The starting design was a 119-residue nanobody set against a largely helical surface of the ribonuclease P protein component from Clostridia. Residues are numbered sequentially along each chain, with no antibody scheme.

Target: MKNALKREKDFNYVFNKGKRVGCRTLTMVYAKSNELKVGFCVSKKHGKAVKRNYVKRVLRSAFHEYSKTLGDYYIAFIPKIRDTYCLKEISKDMQYLFSKENLFK

Starting design: EVQLVESGGGVVQPGGSLRLSCAASGSISNIKSMAWYRQAPGKQRELVALIGRFGTTHSADSVKGRFTISRVNAKDTVYLQMNSLRPEDTALYYCYMRRLENGDSVDYWGQGTLVTVSS

Structure prediction before any mutation:
């Protein structure tokens, strides 16, 4: 993924300095930066490896729709614990969070 | 190739209304989002309004409550209803569409339609 947050220090920066906002399906943590990077924090609480990969795929697909229209931020998404993860709900919630926090440029 | 064609721009008095439209010249599959941008002389291009693939909308704070983005069921036509127009809305307005292409995206831009708001 082109815009991936990879380094532990970049995750630490977002979690220590970032603003936390939540909605029904997601928690978003973000901080202003010089580039757009995104991380999907999917843990063993969300399921086994197959489930976690599916959840990451849904999150990635939803994010990809908006990546061109976003400003320069480090962003971490933490999905809420749920039985199912629907692209429609996740996509709408991402757009809501981006709009509410004025992350579109 | 696919081309985006804007229309509806023009000259209008403050307080007036305009409706911009944008259509793709061909069929575009897998459109994810559509948007309107604008660029005034000497300023950076800015997002005006966006509509997602599932129909949810966003408008910039500067136009919120005055401008409404919408799209037709066919998904290849987008509108911008512009009410209560102000001189600072004067700009070249660009249509933008994004589609999914084999794990990547393809972005389409129109050439722009001029909106002038003056007394």
């Amino acid at each position: 993924m082109k815009n991936a947050l990879k380094r532990e220090k970049d995750f630490n920066y977002v979690f220590n300095k970032g603003k936390r906002v939540g909605c029904r399906t997601l928690t978003m943590v973000y901080a202003k930066s010089n580039e757009l990077k995104v991380g999907f924090c999917v843990s063993k609480k969300h399921g086994k490896a197959v489930k976690r990969n599916y959840v990451k795929r849904v999150l990635r697909s939803a994010f990809h729709e908006y990546s061109k229209t976003l400003g320069d931020y480090y962003i971490a998404f933490i999905p809420k614990i749920r039985d199912t993860y629907c692209l429609k709900e996740i996509s709408k919630d991402m757009q809501y969070l981006f709009s509410k926090e004025n992350l579109f440029k | 190739e696919v081309q985006l064609v804007e229309s509806g721009g023009g000259v209008v008095q403050p307080g007036g209304s305009l409706r911009l439209s944008c259509a793709a010249s061909g069929s575009i599959s897998n459109i994810k989002s559509m948007a309107w941008y604008r660029q005034a002389p000497g300023k950076q291009r800015e997002l005006v309004a966006l509509i997602g693939r599932f129909g949810t909308t966003h408008s910039a704070d500067s136009v919120k409550g005055r401008f409404t983005i919408s799209r037709v069921n066919a998904k290849d036509t987008v509108y911008l209803q512009m009410n209560s127009l102000r001189p600072e809305d004067t700009a070249l307005y660009y249509c933008y569409m994004r589609r999914l292409e084999n794990g990547d995206s393809v972005d389409y831009w129109g050439q722009g339609t001029l909106v002038t708001v003056s007394s």

Structures and binding effects alike were computed, not measured.

CDR2 supplied much of the interface. Its L50 lay against target Y66 and T69, and F54 against target L87, K88, S91 and K92, while binder R53, T56 and H58 hydrogen-bonded to target E65, Q95 and S99, respectively. In CDR1, K32 and S33 both rested on target E65. CDR3 met target H64, S67 and K68, chiefly through R98, and framework L47 touched target F104. Each new design was made from the best so far, the incumbent, and compared with it.

For the T57G/D104Q variant, the predicted strength of binding persisted. Binder position 57 only grazed target Q95 before and after, and Q104 gave up the faint contact that D104 had with target H64. Binder T56 lost its side-chain hydrogen bond to Q95 and its packing on target K92, while binder Y37 bonded to the backbone of target K105 and binder Y96 reached target T69. These gains and losses may have cancelled. The starting design remained the incumbent.

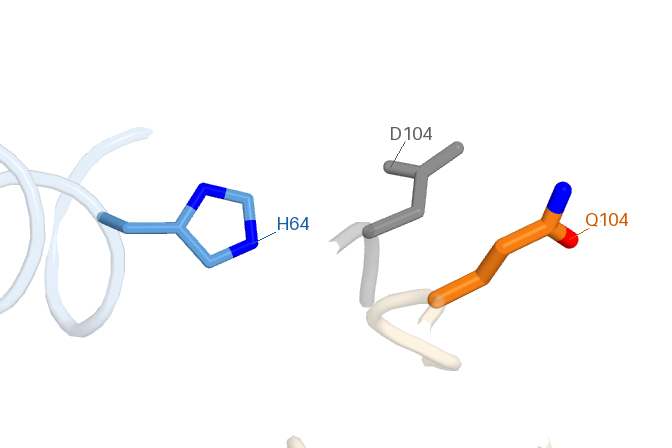
D104Q near target H64, with the old side chain gray, the new one orange and target residues blue. In every panel, a dashed line is a polar contact in that particular model; the text follows the consensus of the predictions, so the two can differ.

As a variant of the incumbent, S33H/R98Y was predicted to bind about equally well. In CDR1, H33 hydrogen-bonded to target T69 and the backbone of E65. In CDR3, Y98 kept the arginine's bond to the target H64 backbone and its packing on K68, but not its bond to S67. Binder D104 gained a salt bridge with target K2, while binder R53 lost its backbone bond to E65 and binder Y96 left K68. The new polar contacts brought no net benefit, and neither change was kept.

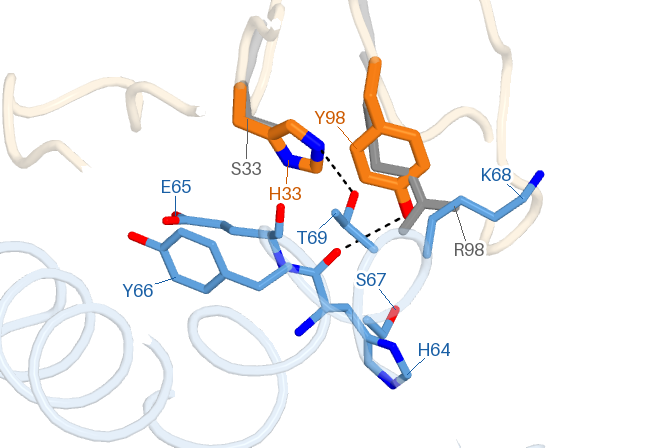
S33H and R98Y beside target residues H64 through T69.

The modelled interaction made by the S33A variant gained strength over the incumbent. Like the serine, A33 packed on target E65, but it also hydrogen-bonded to that residue through its backbone, and binder R98 now packed on E65 too. Shedding a hydroxyl that had no steady partner on the target may have let CDR1 settle more snugly. S33A became the incumbent.

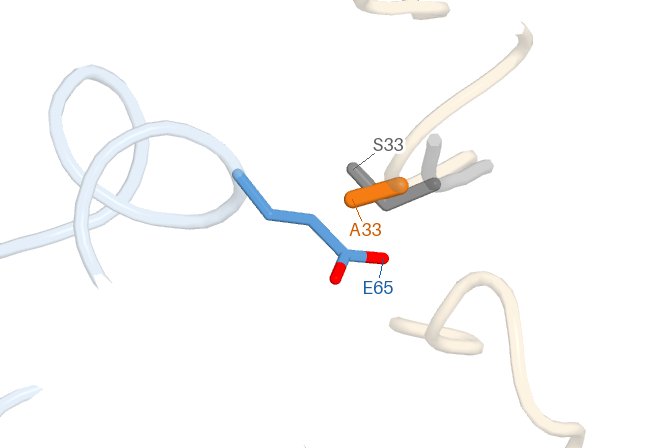
S33A beside target E65.

G52D was predicted to be strongly unfavorable for binding. Binder G52, in CDR2, had lain just within reach of target E65, Y66 and Q95, and with aspartate there the complex could not be modelled reliably. A glycine with little contact can look like spare room, but it may be what lets a loop approach so closely. The charge near E65 could have added to the difficulty.

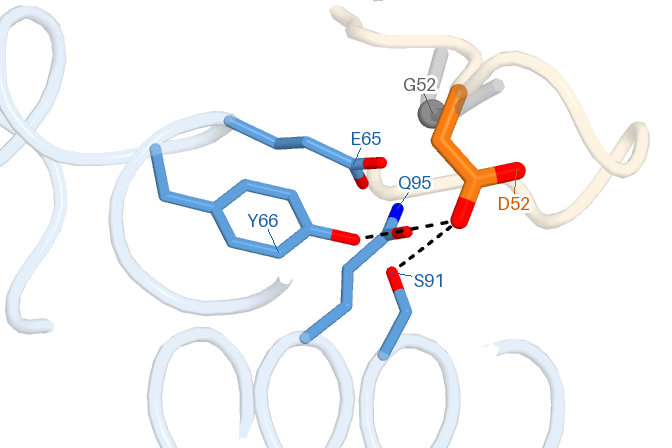
G52D with target E65, Y66, S91 and Q95.

The change G52V brought a large decline in predicted binding. Valine packed on target E65 and Y66, and new packing appeared from binder L47 to target T69 and from binder T56 and H58 to Q95. However, binder K32 left E65, L50 left target F104, and R53 lost a bond it had made to the target S61 backbone. Since an uncharged side chain also did harm, bulk at position 52 seemed the likelier problem, perhaps because it displaced its neighbors.

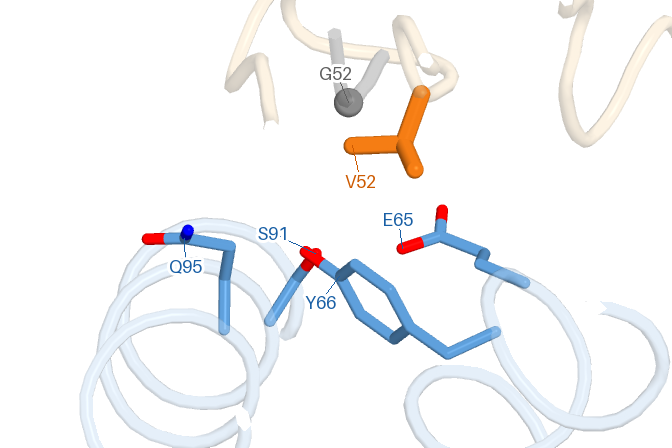
G52V among target E65, Y66, S91 and Q95.

Under A33R, predicted binding to the target was severely impaired. The binder's alanine had packed on target E65 and bonded to it through the backbone, whereas the arginine variant had no dependable placement. A positive charge near a glutamate looks attractive, but this long side chain may not have fitted. Histidine had been accommodated here alongside R98Y, so the position was not limited to tiny residues.

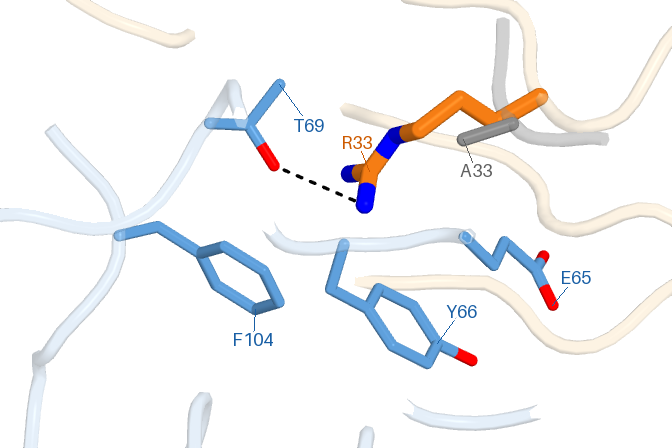
A33R with target E65, Y66, T69 and F104.

For the T56R/R98W variant, the computed strength of binding shrank sharply. Binder R56 packed on target K92, Q95 and Y96 and bonded to the K92 backbone, but lacked the threonine's side-chain bond to Q95. Binder W98 lay on target H64, E65 and K68, trading the bonds to S67 and the H64 backbone for one to the E65 backbone. Binder D107 gained a salt bridge with K68, but A33 stopped packing on E65 and R53 lost its bond to the S61 backbone. Either large residue could have disturbed the fit.

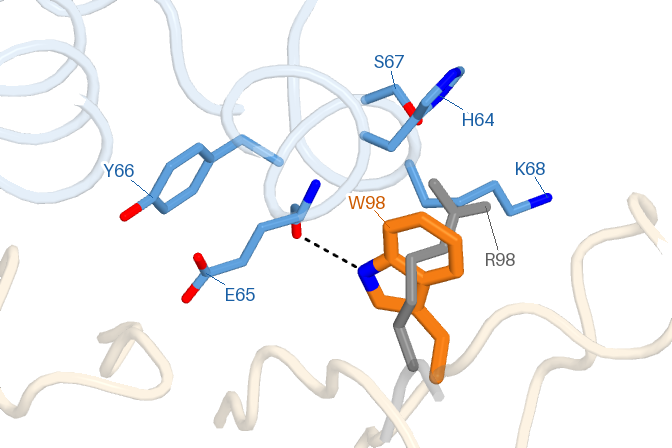
R98W against target residues H64 through K68.

T56I was predicted to be a far weaker binder than the incumbent. Isoleucine kept the backbone bond to target Q95 and packed on both K92 and Q95, but it had no hydroxyl for the side-chain bond. Binder R53 again lost its bond to the target S61 backbone. This CDR2 site appeared to suit a small polar residue, although the missing bond to Q95 is an incomplete explanation, since T57G/D104Q had lost it at no net cost.

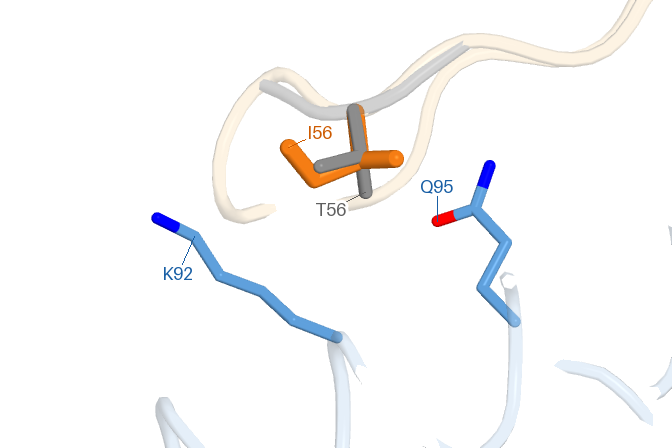
T56I beside target K92 and Q95.

The modelled interaction of the L50I/H58Q variant lost much strength against the incumbent, and no trustworthy pose emerged. In the incumbent, binder L50 spanned target Y66, T69, Q95 and F104, while binder H58 bonded to target S99 and packed on F104. Isoleucine branches closer to the backbone than leucine, and glutamine lacks histidine's flat ring. Either difference might have spoiled the fit around F104.

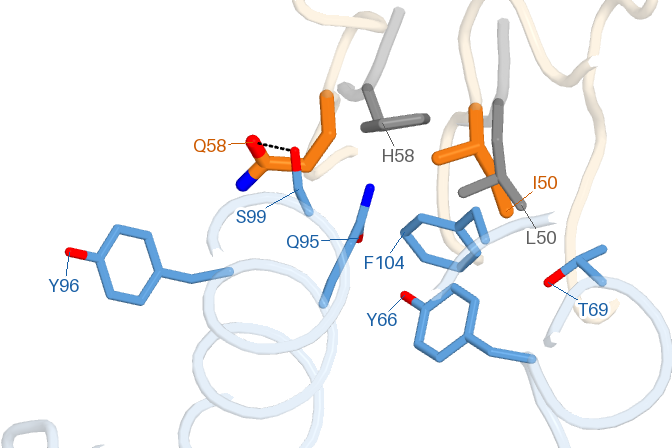
L50I and H58Q with target Y66, T69, Q95, Y96, S99 and F104.

G52K was highly unfavorable for predicted binding. Lysine replaced the binder glycine that had skimmed target E65, Y66 and Q95, and the resulting complex was too uncertain to interpret. Negative, nonpolar and positive side chains had now all fared badly here, which pointed to limited space or a backbone shape that needs glycine.

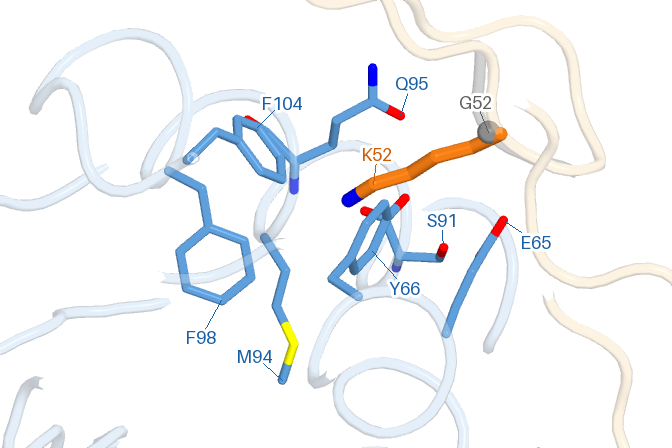
G52K laid onto the earlier design's pose, with target E65, Y66, S91, M94, Q95, F98 and F104.

With the change L50G/R53L, the computed outcome for binding was a steep decline, and the binder could not be placed with confidence. Glycine removed the side chain that had covered target Y66, T69, Q95 and F104. Leucine removed the charged group through which binder R53 had formed a salt bridge with target E65 and hydrogen bonds to S61. Both losses were plausible causes, and this design could not separate them.

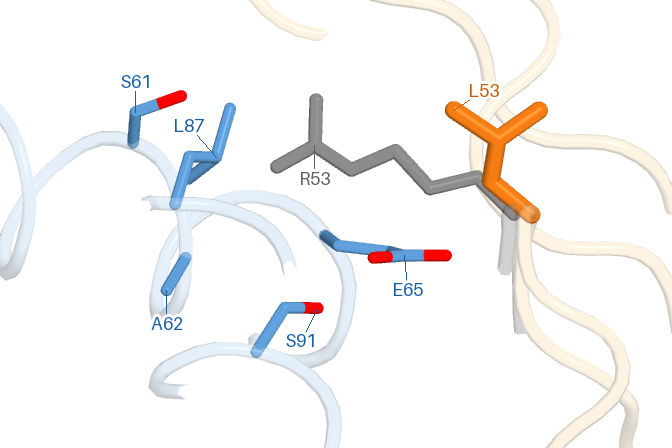
R53L laid onto the earlier design's pose, with target S61, A62, E65, L87 and S91.

Binding under T56W was predicted to be greatly impaired. Tryptophan kept the backbone bond to target Q95, lost the side-chain bond and spread over target K88, S91 and K92. Binder F54 already used those residues, and it lost its packing on K92. The large ring probably competed with its own neighbor for the same surface.

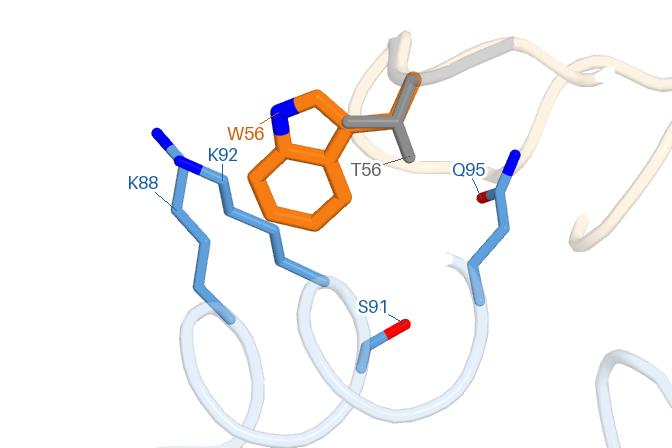
W56 and the threonine it replaced, beside target K88, S91, K92 and Q95.

For the F54L variant, the expected strength of binding fell steeply. Binder F54 had lain across target L87, K88, S91 and K92, and leucine yielded no reliable pose. Lysine side chains offer hydrocarbon stems against which a flat ring can pack. Because this change was made alone, it suggested that hydrophobicity was not enough and that the ring's breadth or shape mattered.

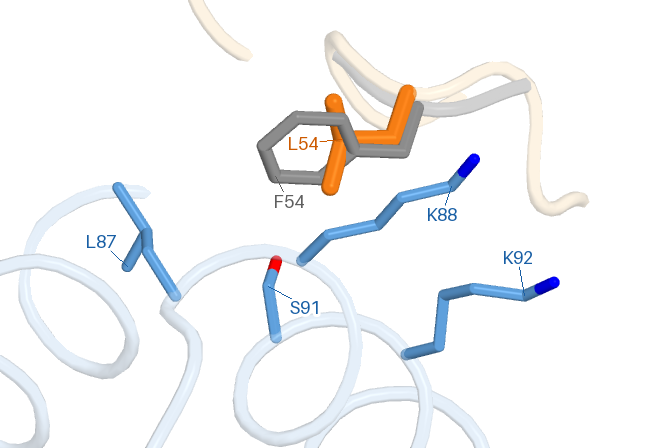
F54L against target L87, K88, S91 and K92.

As a variant of the incumbent, G52Y/T56N was a much weaker binder in the prediction, with no credible arrangement on the target. Tyrosine put a large ring where glycine had approached target E65, Y66 and Q95, and asparagine replaced the threonine that bonded to Q95. Given the earlier results at binder position 52, the tyrosine could have accounted for the decline, so little could be learned about asparagine.

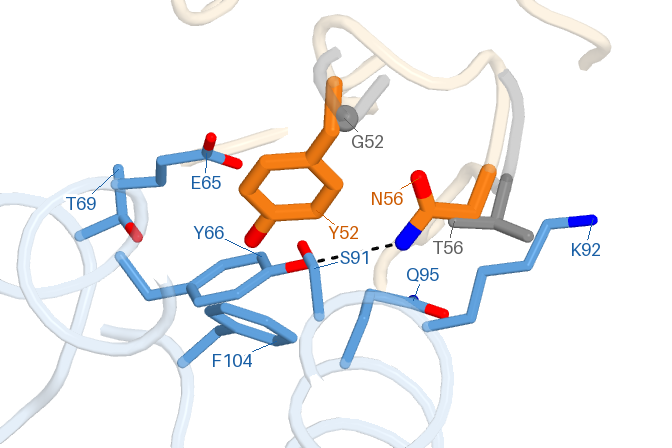
G52Y and T56N with target E65, Y66, T69, S91, K92, Q95 and F104.

The interaction made by K32Y/H58F was predicted to lose a great deal of strength against the incumbent. Binder Y32 packed on target E65 as the lysine had. Binder F58 still lay against target S99 and F104 but, lacking ring nitrogens, could not hydrogen-bond to S99. That bond was the clearest loss, although the tyrosine may also have contributed.

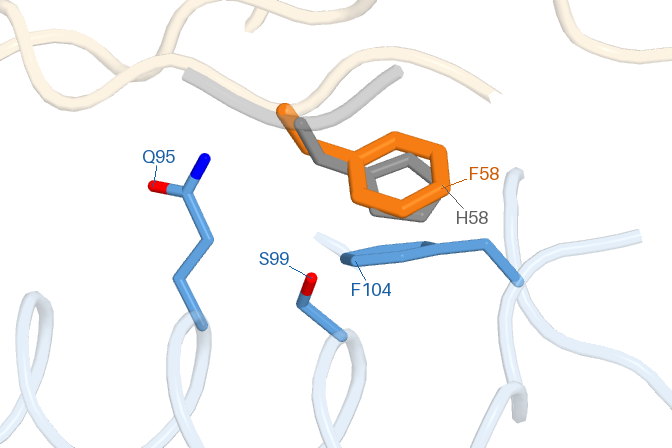
H58F with target Q95, S99 and F104.

K32L/R99A was favorable for predicted binding. In CDR1, L32 took over the lysine's packing on target E65, while binder position 99 in CDR3 made no lasting target contact as either arginine or alanine. The contacts did not explain the gain. Removing two positive charges may have helped against a lysine-rich target, but neither change was tested alone. Both were carried forward with S33A in the new incumbent.

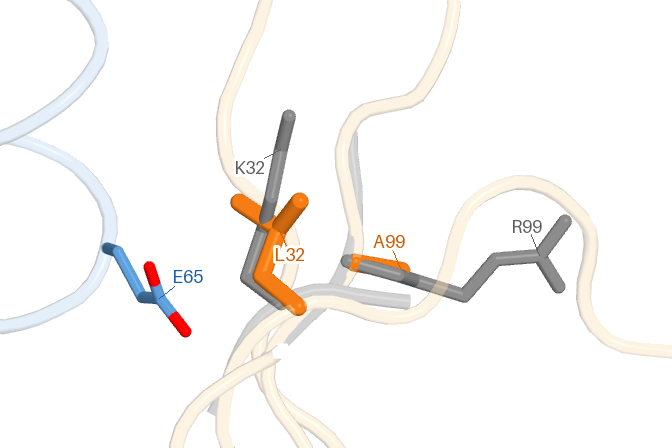
K32L and R99A, shown with target E65.

The change T56M produced a large decline in modelled binding. Methionine packed on target K92, Q95 and Y96 and kept the backbone bond to Q95, but lost the side-chain bond. Binder R98 picked up packing on target K68, while binder A33 lost both its contacts with E65 and L50 came off Q95. Even a flexible replacement for threonine apparently unsettled contacts as far away as CDR1.

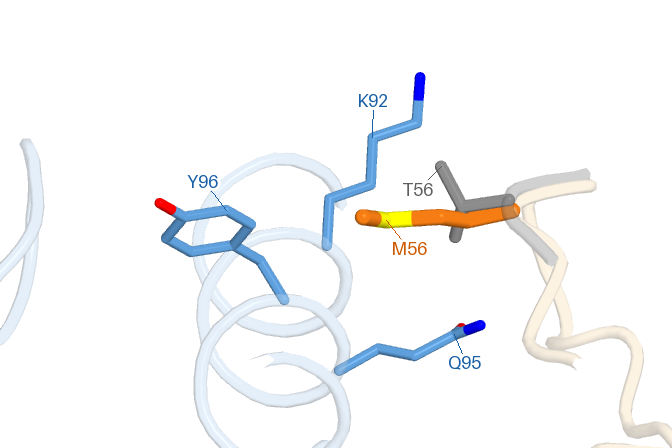
T56M beside target K92, Q95 and Y96.

Predicted binding to the target under R53S/H58Y was heavily impaired. Binder S53 hydrogen-bonded to target E65 but gave up the arginine's salt bridge, its packing and its reach to the S61 backbone. Binder Y58 packed on target S99 and F104 without bonding to S99, as phenylalanine had. Either loss could have mattered, and the incumbent was unchanged.

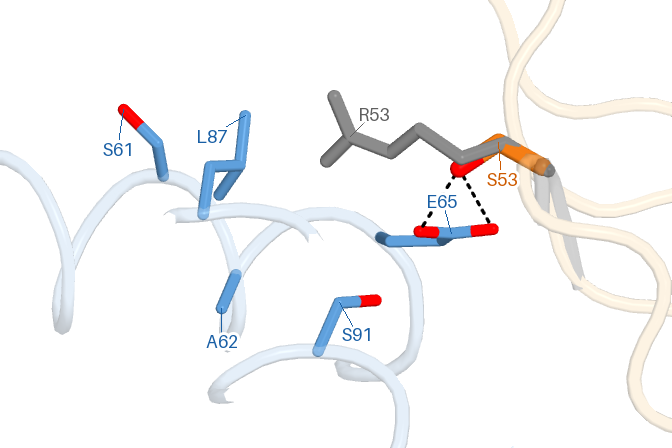
R53S with target S61, A62, E65, L87 and S91.

The best design overall was K32L/S33A/R99A, which had a confidently modelled interface and was predicted to bind far better than the start.

Final design: EVQLVESGGGVVQPGGSLRLSCAASGSISNILAMAWYRQAPGKQRELVALIGRFGTTHSADSVKGRFTISRVNAKDTVYLQMNSLRPEDTALYYCYMRALENGDSVDYWGQGTLVTVSS

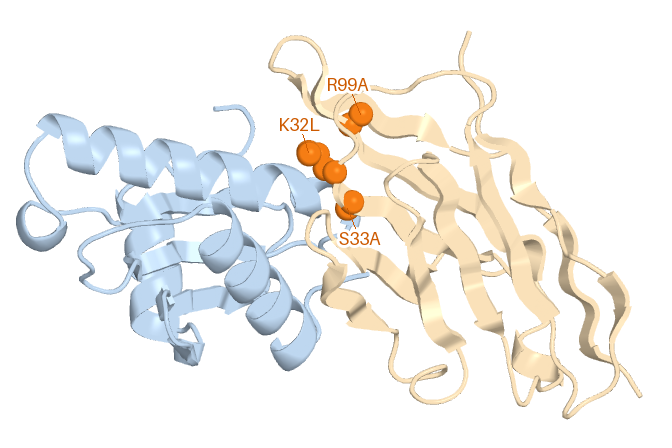
The whole final complex, with the target pale blue, the binder pale orange and side chains that differ from the start as orange spheres.

The predictions favored leaving CDR2's contact residues intact. Single changes gave the clearest evidence: glycine at binder position 52, the aromatic F54 over target L87, K88, S91 and K92, and the small, polar T56 beside target Q95. Paired changes also supported, less directly, the hydrophobic L50 against target Y66, T69 and F104, the long, positive R53 reaching target E65 and S61, and a hydrogen-bonding histidine at 58 facing target S99.

Around target E65, the predictions favored alanine at binder position 33, and leucine at 32 when accompanied by alanine at 99. Binder R98 tied CDR3 to target H64 and S67, though tyrosine was tolerated there alongside S33H. The changes to avoid were a side chain at 52, arginine at 33, leucine at 54 and larger residues at 56, where added packing repeatedly came at the expense of contacts the binder already made.